Mutational analysis of a minibinder against a bacterial TrmB N-terminal domain-containing protein

A lone aspartate in a loop is the only acidic residue of an otherwise largely hydrophobic site on the target, a bacterial transcription regulator annotated as a TrmB N-terminal domain-containing protein. The sequence used may be only one domain of it. All structures and binding effects described here are model predictions, and experiments might show something different.

Target sequence: MIHQLLKQLGFSDKEIQIYLAILQHGKATPVEIARATKINRSTVYNIADGLAEKGIIAQDLGGKIKYFVARPPKDLTEIVGKEKKKLDEKQKLIDSAIQELQVFTKDTKYSVPKIVFIGDEDLENYLYKQSPTWNESILKKDKTFTWWGFQDRHFVSHYEEWIDWYWESCPSSKDVSLKLLSNESAEEIKSKKFPRRKIKFFNASEDFTGTIWINGDYVIMIVCAKRPHYLVEIHDELLAHNLRSVFKGIWSNVE

Starting minibinder, 65 residues: QTEDERKEIIALIKMAPRLAGDPELARRLIKLVERAGDDPEKIRALISFLSSVLFLFYYRDISNQ

The two are predicted to dock like this:
């Protein structure tokens, strides 16, 4: 089974044979390892040098003859440690690049709207992923900290686990107020009464069947009456502002 | 087919009285349509979105009468 474990760690068959032979000998010449593995001497030399560079064996060069010296098997952790260090360094480079690239976005006065399309298989995970970002936008961009929009009845029937999670567990949701129009019946609306969560019945035409949310500078549409479901997310201050003003106007005139 | 649908929604945005009164909003909506490229699913989703937006502007206008 050790051969399989070492293969899963990315070692070749020859690397495994040579490494295990060095472990069994404790200290050996390239000739001794070649005899034990039946791998030619030049290949043993090259592969063992590579293993030494990875820090999992050592070389003793102090005399006339080169020896490969076994290191404790716990030193295999050196491979993971080196990879983790490389990833940490790459993360630092990415963080620096993000900071510099944001200067380019500040130089663009007429930024283009950002749009994301999410298909059926990713939609629910996207709701969980983006909810904190939507809340941050609500709290920064809406003076009344309000989630505006229209919520279709099919959304509630399909995504009630997310709705429960949003109000119970999502960061900052306790600071968010809700004002939604809905095509749910008046009796269904009354049964869902919560503090700071207001829903009004809105007699929309049969041609208006989607959920639309205004969360700060985000506009989100969800179509889920039939499978496949989909979500469109638009991040745009001007569009969100205009649609929020529309919903505020309708809200004032609906009882 | 997709090209025709794309041209239709762009023309509707340009001709809508409410959006024509705000040229920057109309330009941004046109840019959203252009970003869908030729993907039929994205174009259909955008048509649905923009139809809902136009309906909301229309409903607001008749509600303020």
């Amino acid at each position: 089974m050790i051969h399989q474990l070492l293969k899963q760690l990315g070692f070749s068959d020859k690397e495994i044979q040579i490494y295990l032979a060095i472990l069994q000998h404790g200290k050996a010449t390239p000739v001794e390892i070649a005899r034990a593995t039946k791998i030619n001497r030049s290949t043993v030399y090259n592969i063992a040098d590579g293993l030494a560079e990875k820090g999992i064996i050592a070389q003793d060069l102090g005399g006339k003859i080169k020896y490969f010296v076994a290191r404790p098997p716990k030193d295999l952790t050196e491979i993971v440690g080196k990879e983790k260090k490389k990833l940490d360094e790459k993360q630092k480079l990415i963080d620096s690049a993000i900071q510099e690239l944001q200067v380019f976005t500040k130089d663009t006065k007429y930024s283009v709207p950002k749009i994301v399309f999410i298909g059926d298989e990713d939609l629910e995970n996207y709701l969980y992923k983006q909810s904190p970002t939507w809340n941050e936008s609500i709290l920064k961009k809406d003076k009344t900290f309000t989630w505006w929009g229209f919520q279709d009845r099919h959304f509630v029937s399909h995504y009630e686990e997310w709705i429960d999670w949003y109000w119970e567990s999502c960061p900052s949701s306790k600071d968010v107020s809700l004002k939604l129009l809905s095509n749910e019946s008046a009796e269904e609306i009354k049964s869902k009464k919560f503090p700071r969560r207001k829903i009004k019945f809105f007699n929309a035409s049969e041609d208006f069947t989607g959920t639309i949310w205004i969360n700060g500078d985000y506009v989100i549409m969800i179509v889920c009456a039939k499978r496949p479901h989909y979500l469109v997310e638009i991040h745009d201050e001007l569009l969100a502002h205009n649609l929020r003003s529309v919903f505020k106007g309708i809200w004032s005139n609906v009882e | 087919q997709t090209e025709d649908e794309r041209k239709e929604i762009i023309a509707l945005i340009k001709m809508a009285p409410r959006l024509a009164g705000d040229p920057e909003l109309a330009r941004r909506l046109i840019k959203l349509v252009e970003r869908a490229g030729d993907d039929p699913e994205k174009i259909r989703a955008l048509i649905s979105f923009l139809s809902s937006v136009l309906f909301l502007f229309y409903y607001r206008d008749i509600s303020n009468q």

In the starting model, binder helix 2 lay across the target's P113, I115, I234, L238 and L239, with binder R28 paired with the aspartate, D236. Binder helix 3 ran from the target's strand residues F117, V219 and M221 toward F208, V246 and F247. Each step introduced a mutation into the working design, the best found up to that point, and was compared with it.

1. A16->I enlarged a residue in binder helix 1 that had no steady contact with the target. The mutation was computed to be strongly favorable and was carried forward. The isoleucine made no steady target contact either. Elsewhere, binder D22 gained contact with target L238 and binder R35 with target I115, while binder F57 lost target L243. Better packing within the binder may have repositioned its helices, but the contacts did not establish a cause.

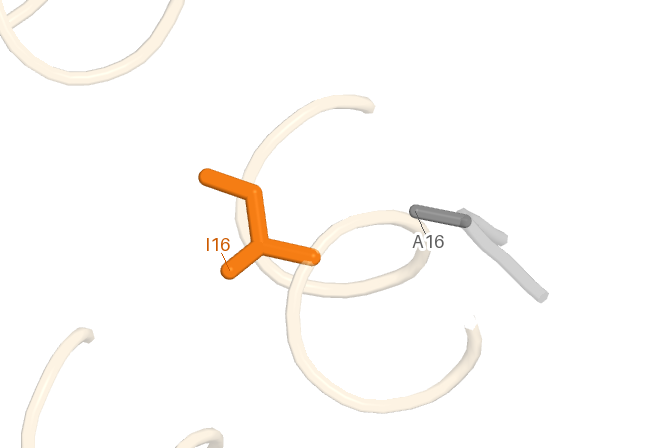
A16->I, with the old binder laid onto the new pose and no target residue close enough to draw; close-ups show the old side chain in gray, the new one in orange and target residues in blue. Dashes in these pictures mark polar contacts in a single prediction; the description keeps to bonds found in a majority of the models.

2. A36->Y placed an aromatic ring in helix 2, where alanine had only grazed target F117. Predicted binding was greatly reduced. The tyrosine packed against target I115 and F117, but binder L25, L32 and R35 lost their contacts with target L238, I234 and I115, respectively. The ring probably wedged helix 2 away from the surface, costing more than it added.

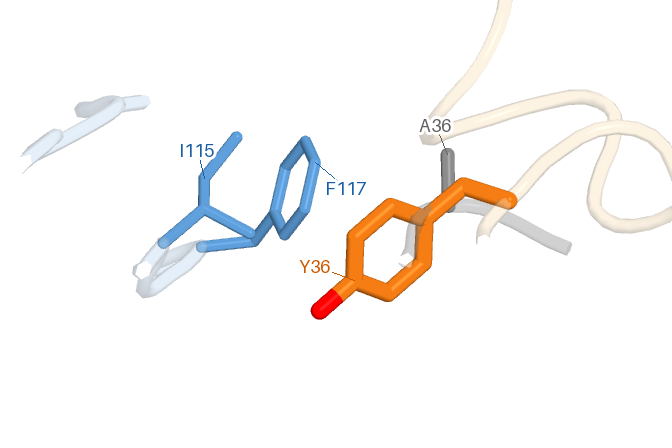
A36->Y beside target I115 and F117.

3. F57->V shortened a helix 3 side chain that had rested on target N242 and V246. The variant came out behind in the prediction. Valine scarcely reached V246, and binder D22 and L25 both lost target L238. New contacts from binder L56 and R60 to target I250, and from R60 to target G249, evidently did not compensate. Valine was likely too short to cover this stretch of target helix.

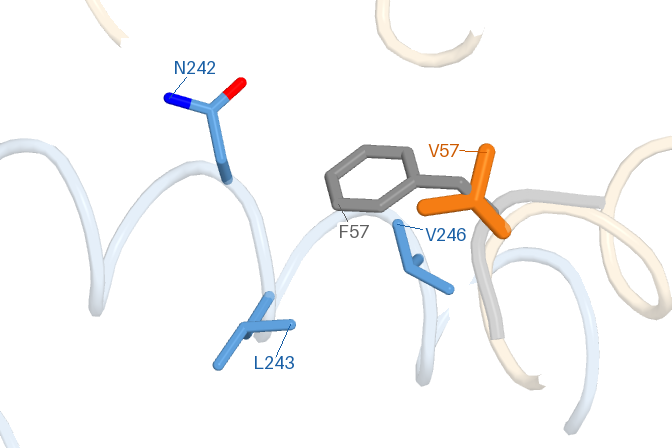
F57->V with target N242, L243 and V246.

4. R28->E reversed a charge in helix 2. The arginine had formed a salt bridge with target D236, hydrogen-bonded to the backbone of target S111 and packed against target P113 and L238. The mutation was predicted to destabilize the complex severely, and the variant could not be placed on the target with confidence. A carboxylate facing D236 would be expected to turn attraction into repulsion.

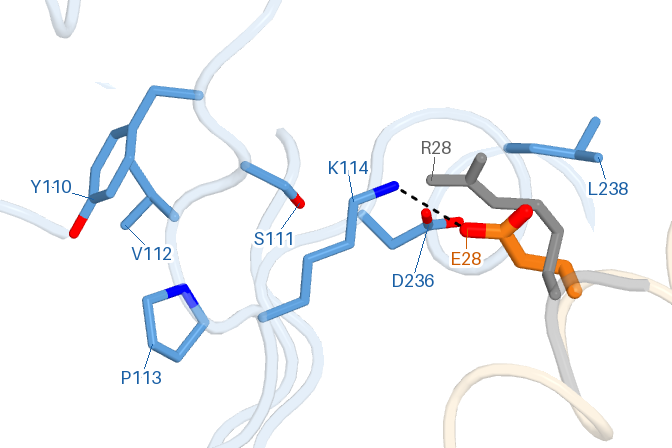
R28->E among target S111, P113, D236, L238 and neighboring residues.

5. F49->N put a small polar amide in helix 3, in place of a ring lying against target V219, M221, I234 and L239. This was computed to be highly unfavorable. No reliable binding pose emerged, so new contacts could not be assigned. Asparagine presumably left the hydrophobic pocket underfilled, and nonpolar walls offer little in return for the water that an amide sheds on burial.

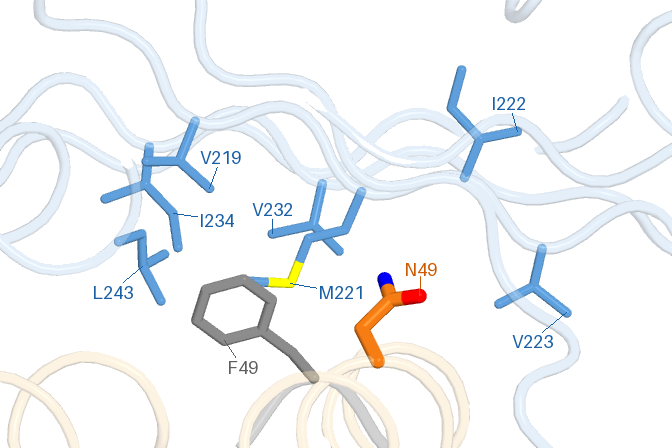
F49->N with target V219, M221, I234, L243 and nearby residues.

6. R28->M substituted a long, neutral side chain for the arginine that engaged target S111, P113, D236 and L238. The variant came out far behind in the prediction. Methionine touched only D236, with no salt bridge or backbone hydrogen bond. Binder L25, F49 and N64 also lost contacts with target N242, L239 and N253, respectively, although binder F57 regained target L243. Together with step 4, this suggested that avoiding repulsion was not enough and that the positive charge itself contributed.

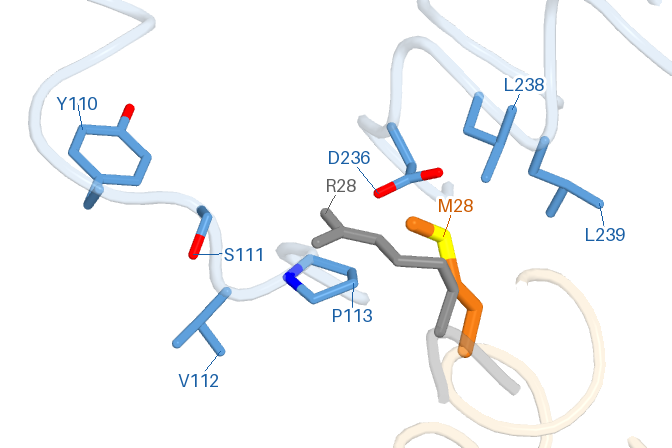
R28->M with target S111, P113, D236, L238 and their neighbors.

7. N64->Y altered the binder's penultimate residue, which had hydrogen-bonded to target N253. Predicted binding was essentially unchanged, and the working design kept asparagine. The tyrosine merely brushed target G249 and N253. The lost hydrogen bond was probably worth little, as is common at an interface edge where water competes for both partners.

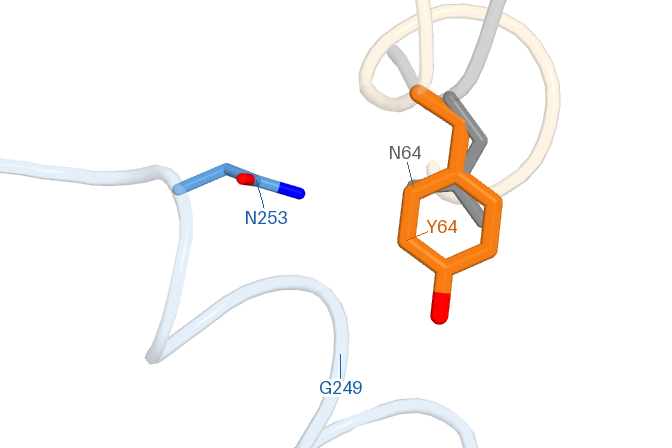
N64->Y near target G249 and N253.

8. S48->R lengthened a helix 3 residue that had made only glancing contact with target T209, M221 and Y230. The mutation was predicted to boost binding and joined A16->I in the working design. Arginine packed against target M221 and V223 and hydrogen-bonded to both the backbone and side chain of target T209. A long side chain with a polar tip seemed to suit this spot, covering nonpolar surface beyond serine's reach while finding a hydrogen-bonding partner.

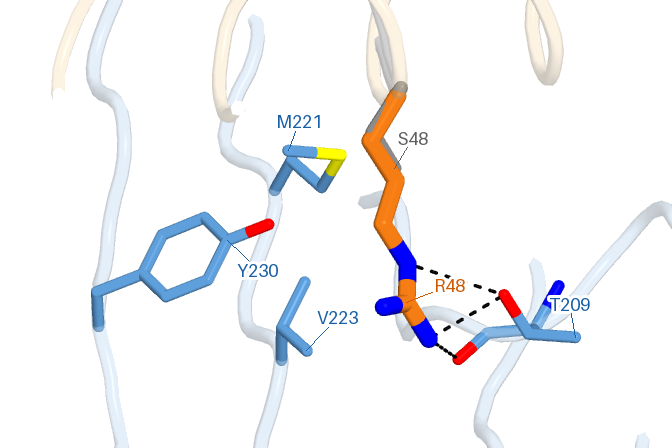
S48->R with target T209, M221, V223 and Y230.

9. A20->P introduced proline into helix 1, where alanine had lightly touched target N242. The change was predicted to diminish binding sharply. Proline kept the same faint contact, but binder D22 lost a hydrogen bond to N242 and binder K31 lost contact with target P113. Because proline restricts the backbone and lacks an amide hydrogen, it may have distorted helix 1 and the following loop that carries D22.

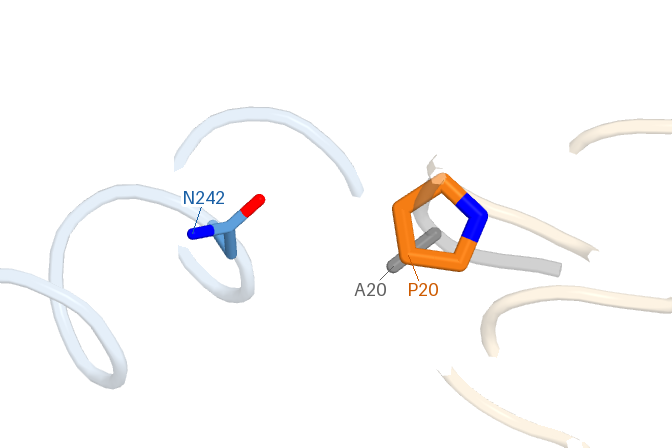
A20->P next to target N242.

10. R48->Q replaced the arginine that hydrogen-bonded to target T209 and lay on target M221 and V223. The two designs came out about level in the prediction, and arginine was retained. Glutamine preserved the packing on M221 and V223 and hydrogen-bonded to target Y230 instead. The gain in step 8 therefore appeared to depend on reach and packing, with no specific need for a positive charge or for T209 as the partner.

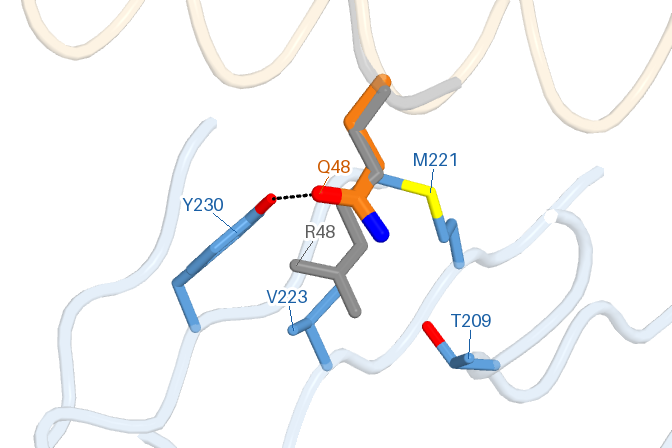
R48->Q with target T209, M221, V223 and Y230.

11. L32->F enlarged a helix 2 residue nestled among target P113, I115 and I234. Predicted binding was markedly reduced. Phenylalanine kept I234 and met target D236 but lost P113 and I115, and the adjacent binder K31 also came off P113. The rigid, flat ring apparently could not settle into the space that branched leucine filled, despite being hydrophobic as well.

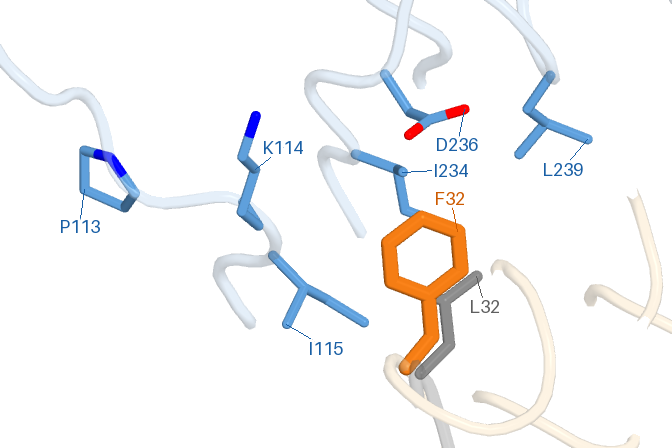
L32->F with target P113, I115, I234, D236 and surrounding residues.

12. L56->M exchanged a helix 3 leucine, packed against target F208 and F247, for a more flexible residue of similar size. The mutation was computed to be roughly neutral and was not adopted. Methionine held both aromatic contacts and added target L243. Binder S63 gained target N253, while binder L25 lost target N242 and binder S52 lost F208. This aromatic patch seemed to accept either medium-sized nonpolar side chain.

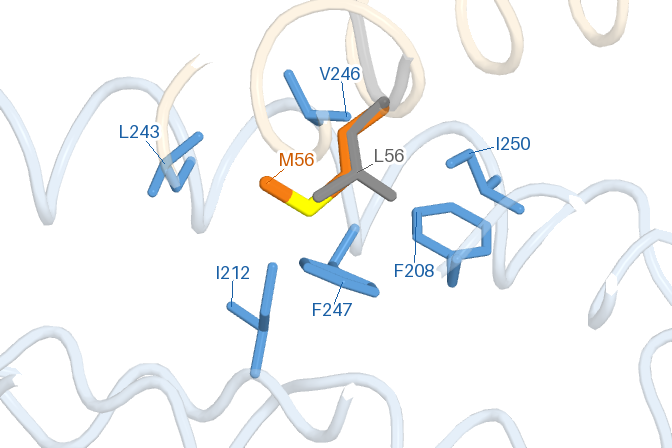
L56->M with target F208, L243, F247 and nearby residues.

13. L46->F put a ring at a helix 3 position that had contacted target I115 and F117. Predicted binding was about the same, so leucine stayed. Phenylalanine touched I115 but not F117. There appeared to be more room here than at binder position 32, though the added bulk found no new target surface to cover.

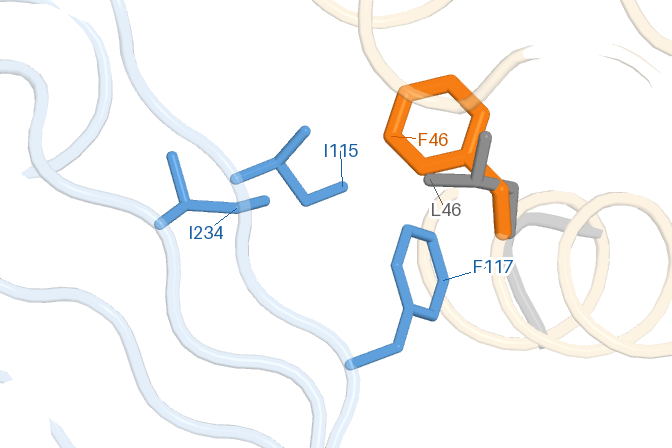
L46->F with target I115, F117 and I234.

14. R28->L placed a branched hydrophobic residue where arginine had packed on target P113, D236 and L238 and formed the salt bridge with D236. The mutation was computed to be unfavorable. Leucine contacted target P113, D236 and L239, but the salt bridge was gone, and binder L46 lost target I115. Its packing may explain why the penalty was milder than with methionine, although the working design had changed in between. Every replacement at this position had removed the charge pair and fallen behind.

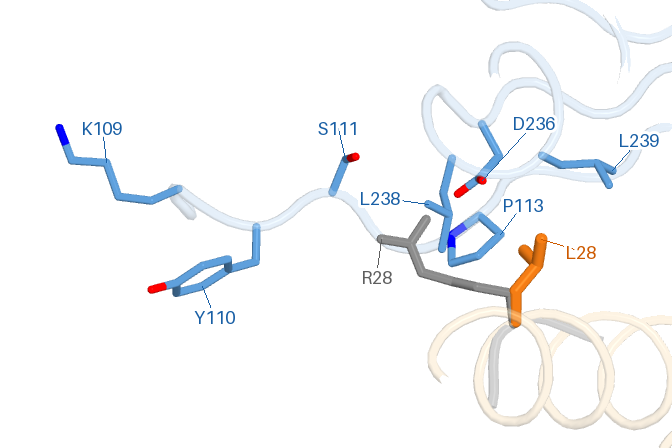
R28->L with target P113, D236, L238, L239 and neighboring residues.

15. F57->V was repeated, now with R48 in the binder and the phenylalanine resting on target V246. It was again predicted to destabilize the complex. Valine made only marginal contact with V246. Binder F49 gained target L243 and binder R60 gained target G249, while binder L46 lost target I115. Since these secondary shifts largely differed from those in step 3, the shortened side chain was the likeliest common cause.

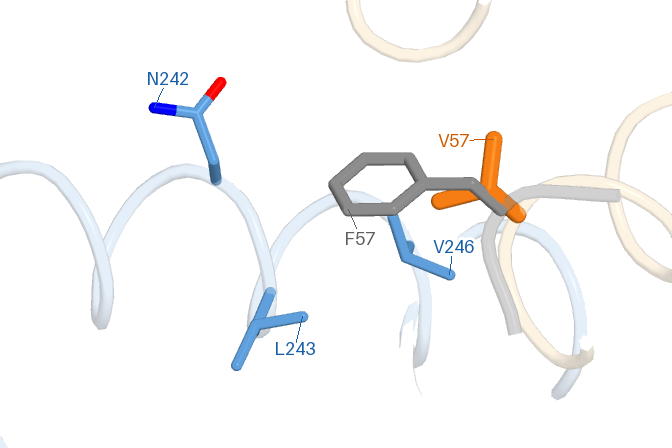
F57->V in the R48 background, with target N242, L243 and V246.

16. D22->F changed the binder loop between helices 1 and 2, where aspartate had packed on target L238 and hydrogen-bonded to target N242. The variant came out far behind in the prediction. Phenylalanine lost both interactions and only skimmed N242. Its ring could not replace the hydrogen bond. Aspartate just before a helix also often caps that helix, so the binder's local shape may have suffered too.

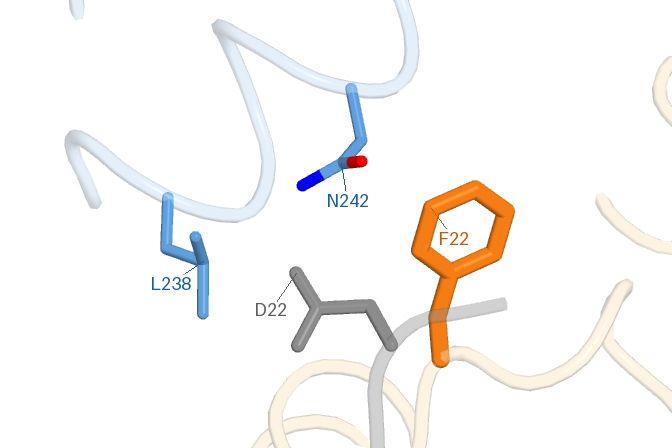
D22->F beside target L238 and N242.

17. K42->H replaced a helix 3 lysine that had lain against target F117. Predicted binding was improved, and the mutation entered the working design alongside A16->I/S48->R. Histidine also packed on F117, and the only other difference was that binder L46 lost target I115. A compact ring may sit against phenylalanine more favorably than a flexible lysine does, but the contacts alone did not account for the gain.

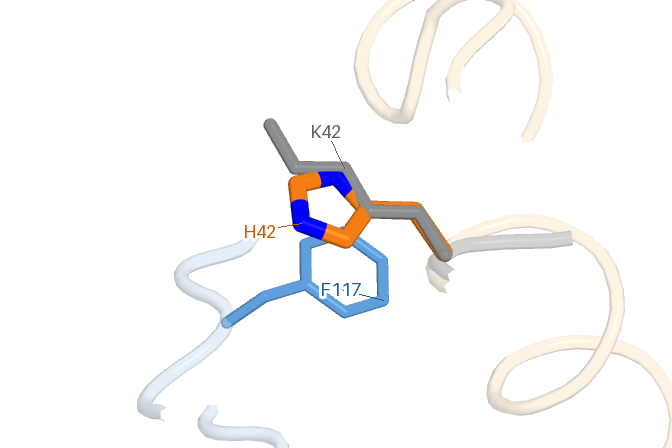
K42->H against target F117.

18. L25->Q made a helix 2 residue polar where leucine had packed on target L238, L239 and N242. The mutation was predicted to diminish binding and was set aside. Glutamine still touched both leucines and hydrogen-bonded to N242 and the backbone of L239, but binder D22 lost its own hydrogen bond to N242. Binder L19 gained N242, L29 gained L239, and L46 regained target I115. The amide may have displaced an existing hydrogen bond while giving up nonpolar burial, so the extra contacts brought no net benefit.

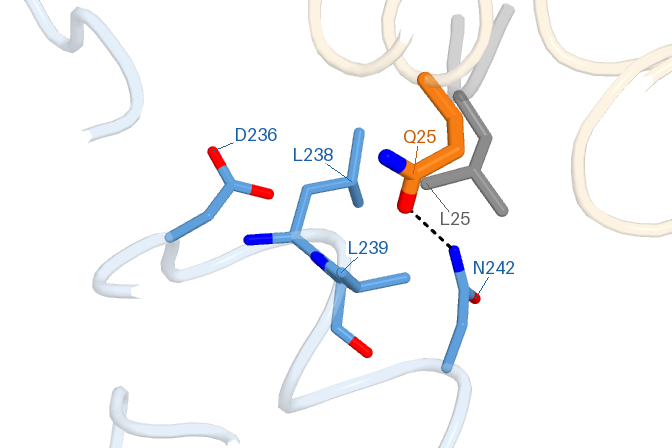
L25->Q with target D236, L238, L239 and N242.

The best design overall carried A16->I/S48->R/K42->H. It came out far ahead of the starting minibinder in the prediction, and its interface was modelled with confidence.

Final minibinder: QTEDERKEIIALIKMIPRLAGDPELARRLIKLVERAGDDPEHIRALIRFLSSVLFLFYYRDISNQ

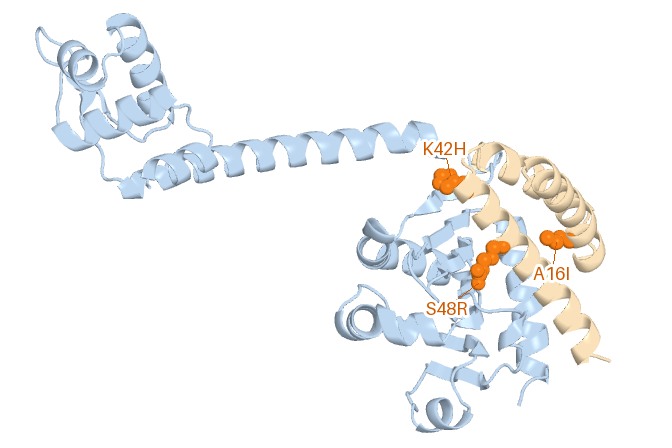
The whole final complex, with the target in pale blue, the binder in pale orange and the side chains that differ from the start as orange spheres.

Taken together, the predictions favored a binder that covers this target's hydrophobic surface with closely fitting side chains and meets its polar residues at particular points. In helix 3, they favored phenylalanine at binder position 49 against target V219, M221, I234 and L239, phenylalanine at 57 over target V246, and leucine or methionine at 56 against target F208 and F247. In helix 2, leucine was preferred at 25 on target L238 and L239 and at 32 among target P113, I115 and I234, with a small residue at 36 near target F117.

The favored polar partners were binder R28 for target D236 and binder D22 for target N242. Binder position 48 did best with a long, polar-tipped residue, arginine or glutamine, lying across target M221 and V223. Histidine at 42 and isoleucine at 16 were also favored, for less certain reasons, while positions 46 and 64 tolerated the aromatic residues tried. The predictions argued against removing or reversing the charge at 28, placing polar amides at 25 or 49, putting aromatic rings at 22, 32 or 36, shortening 57 to valine, and introducing proline at 20.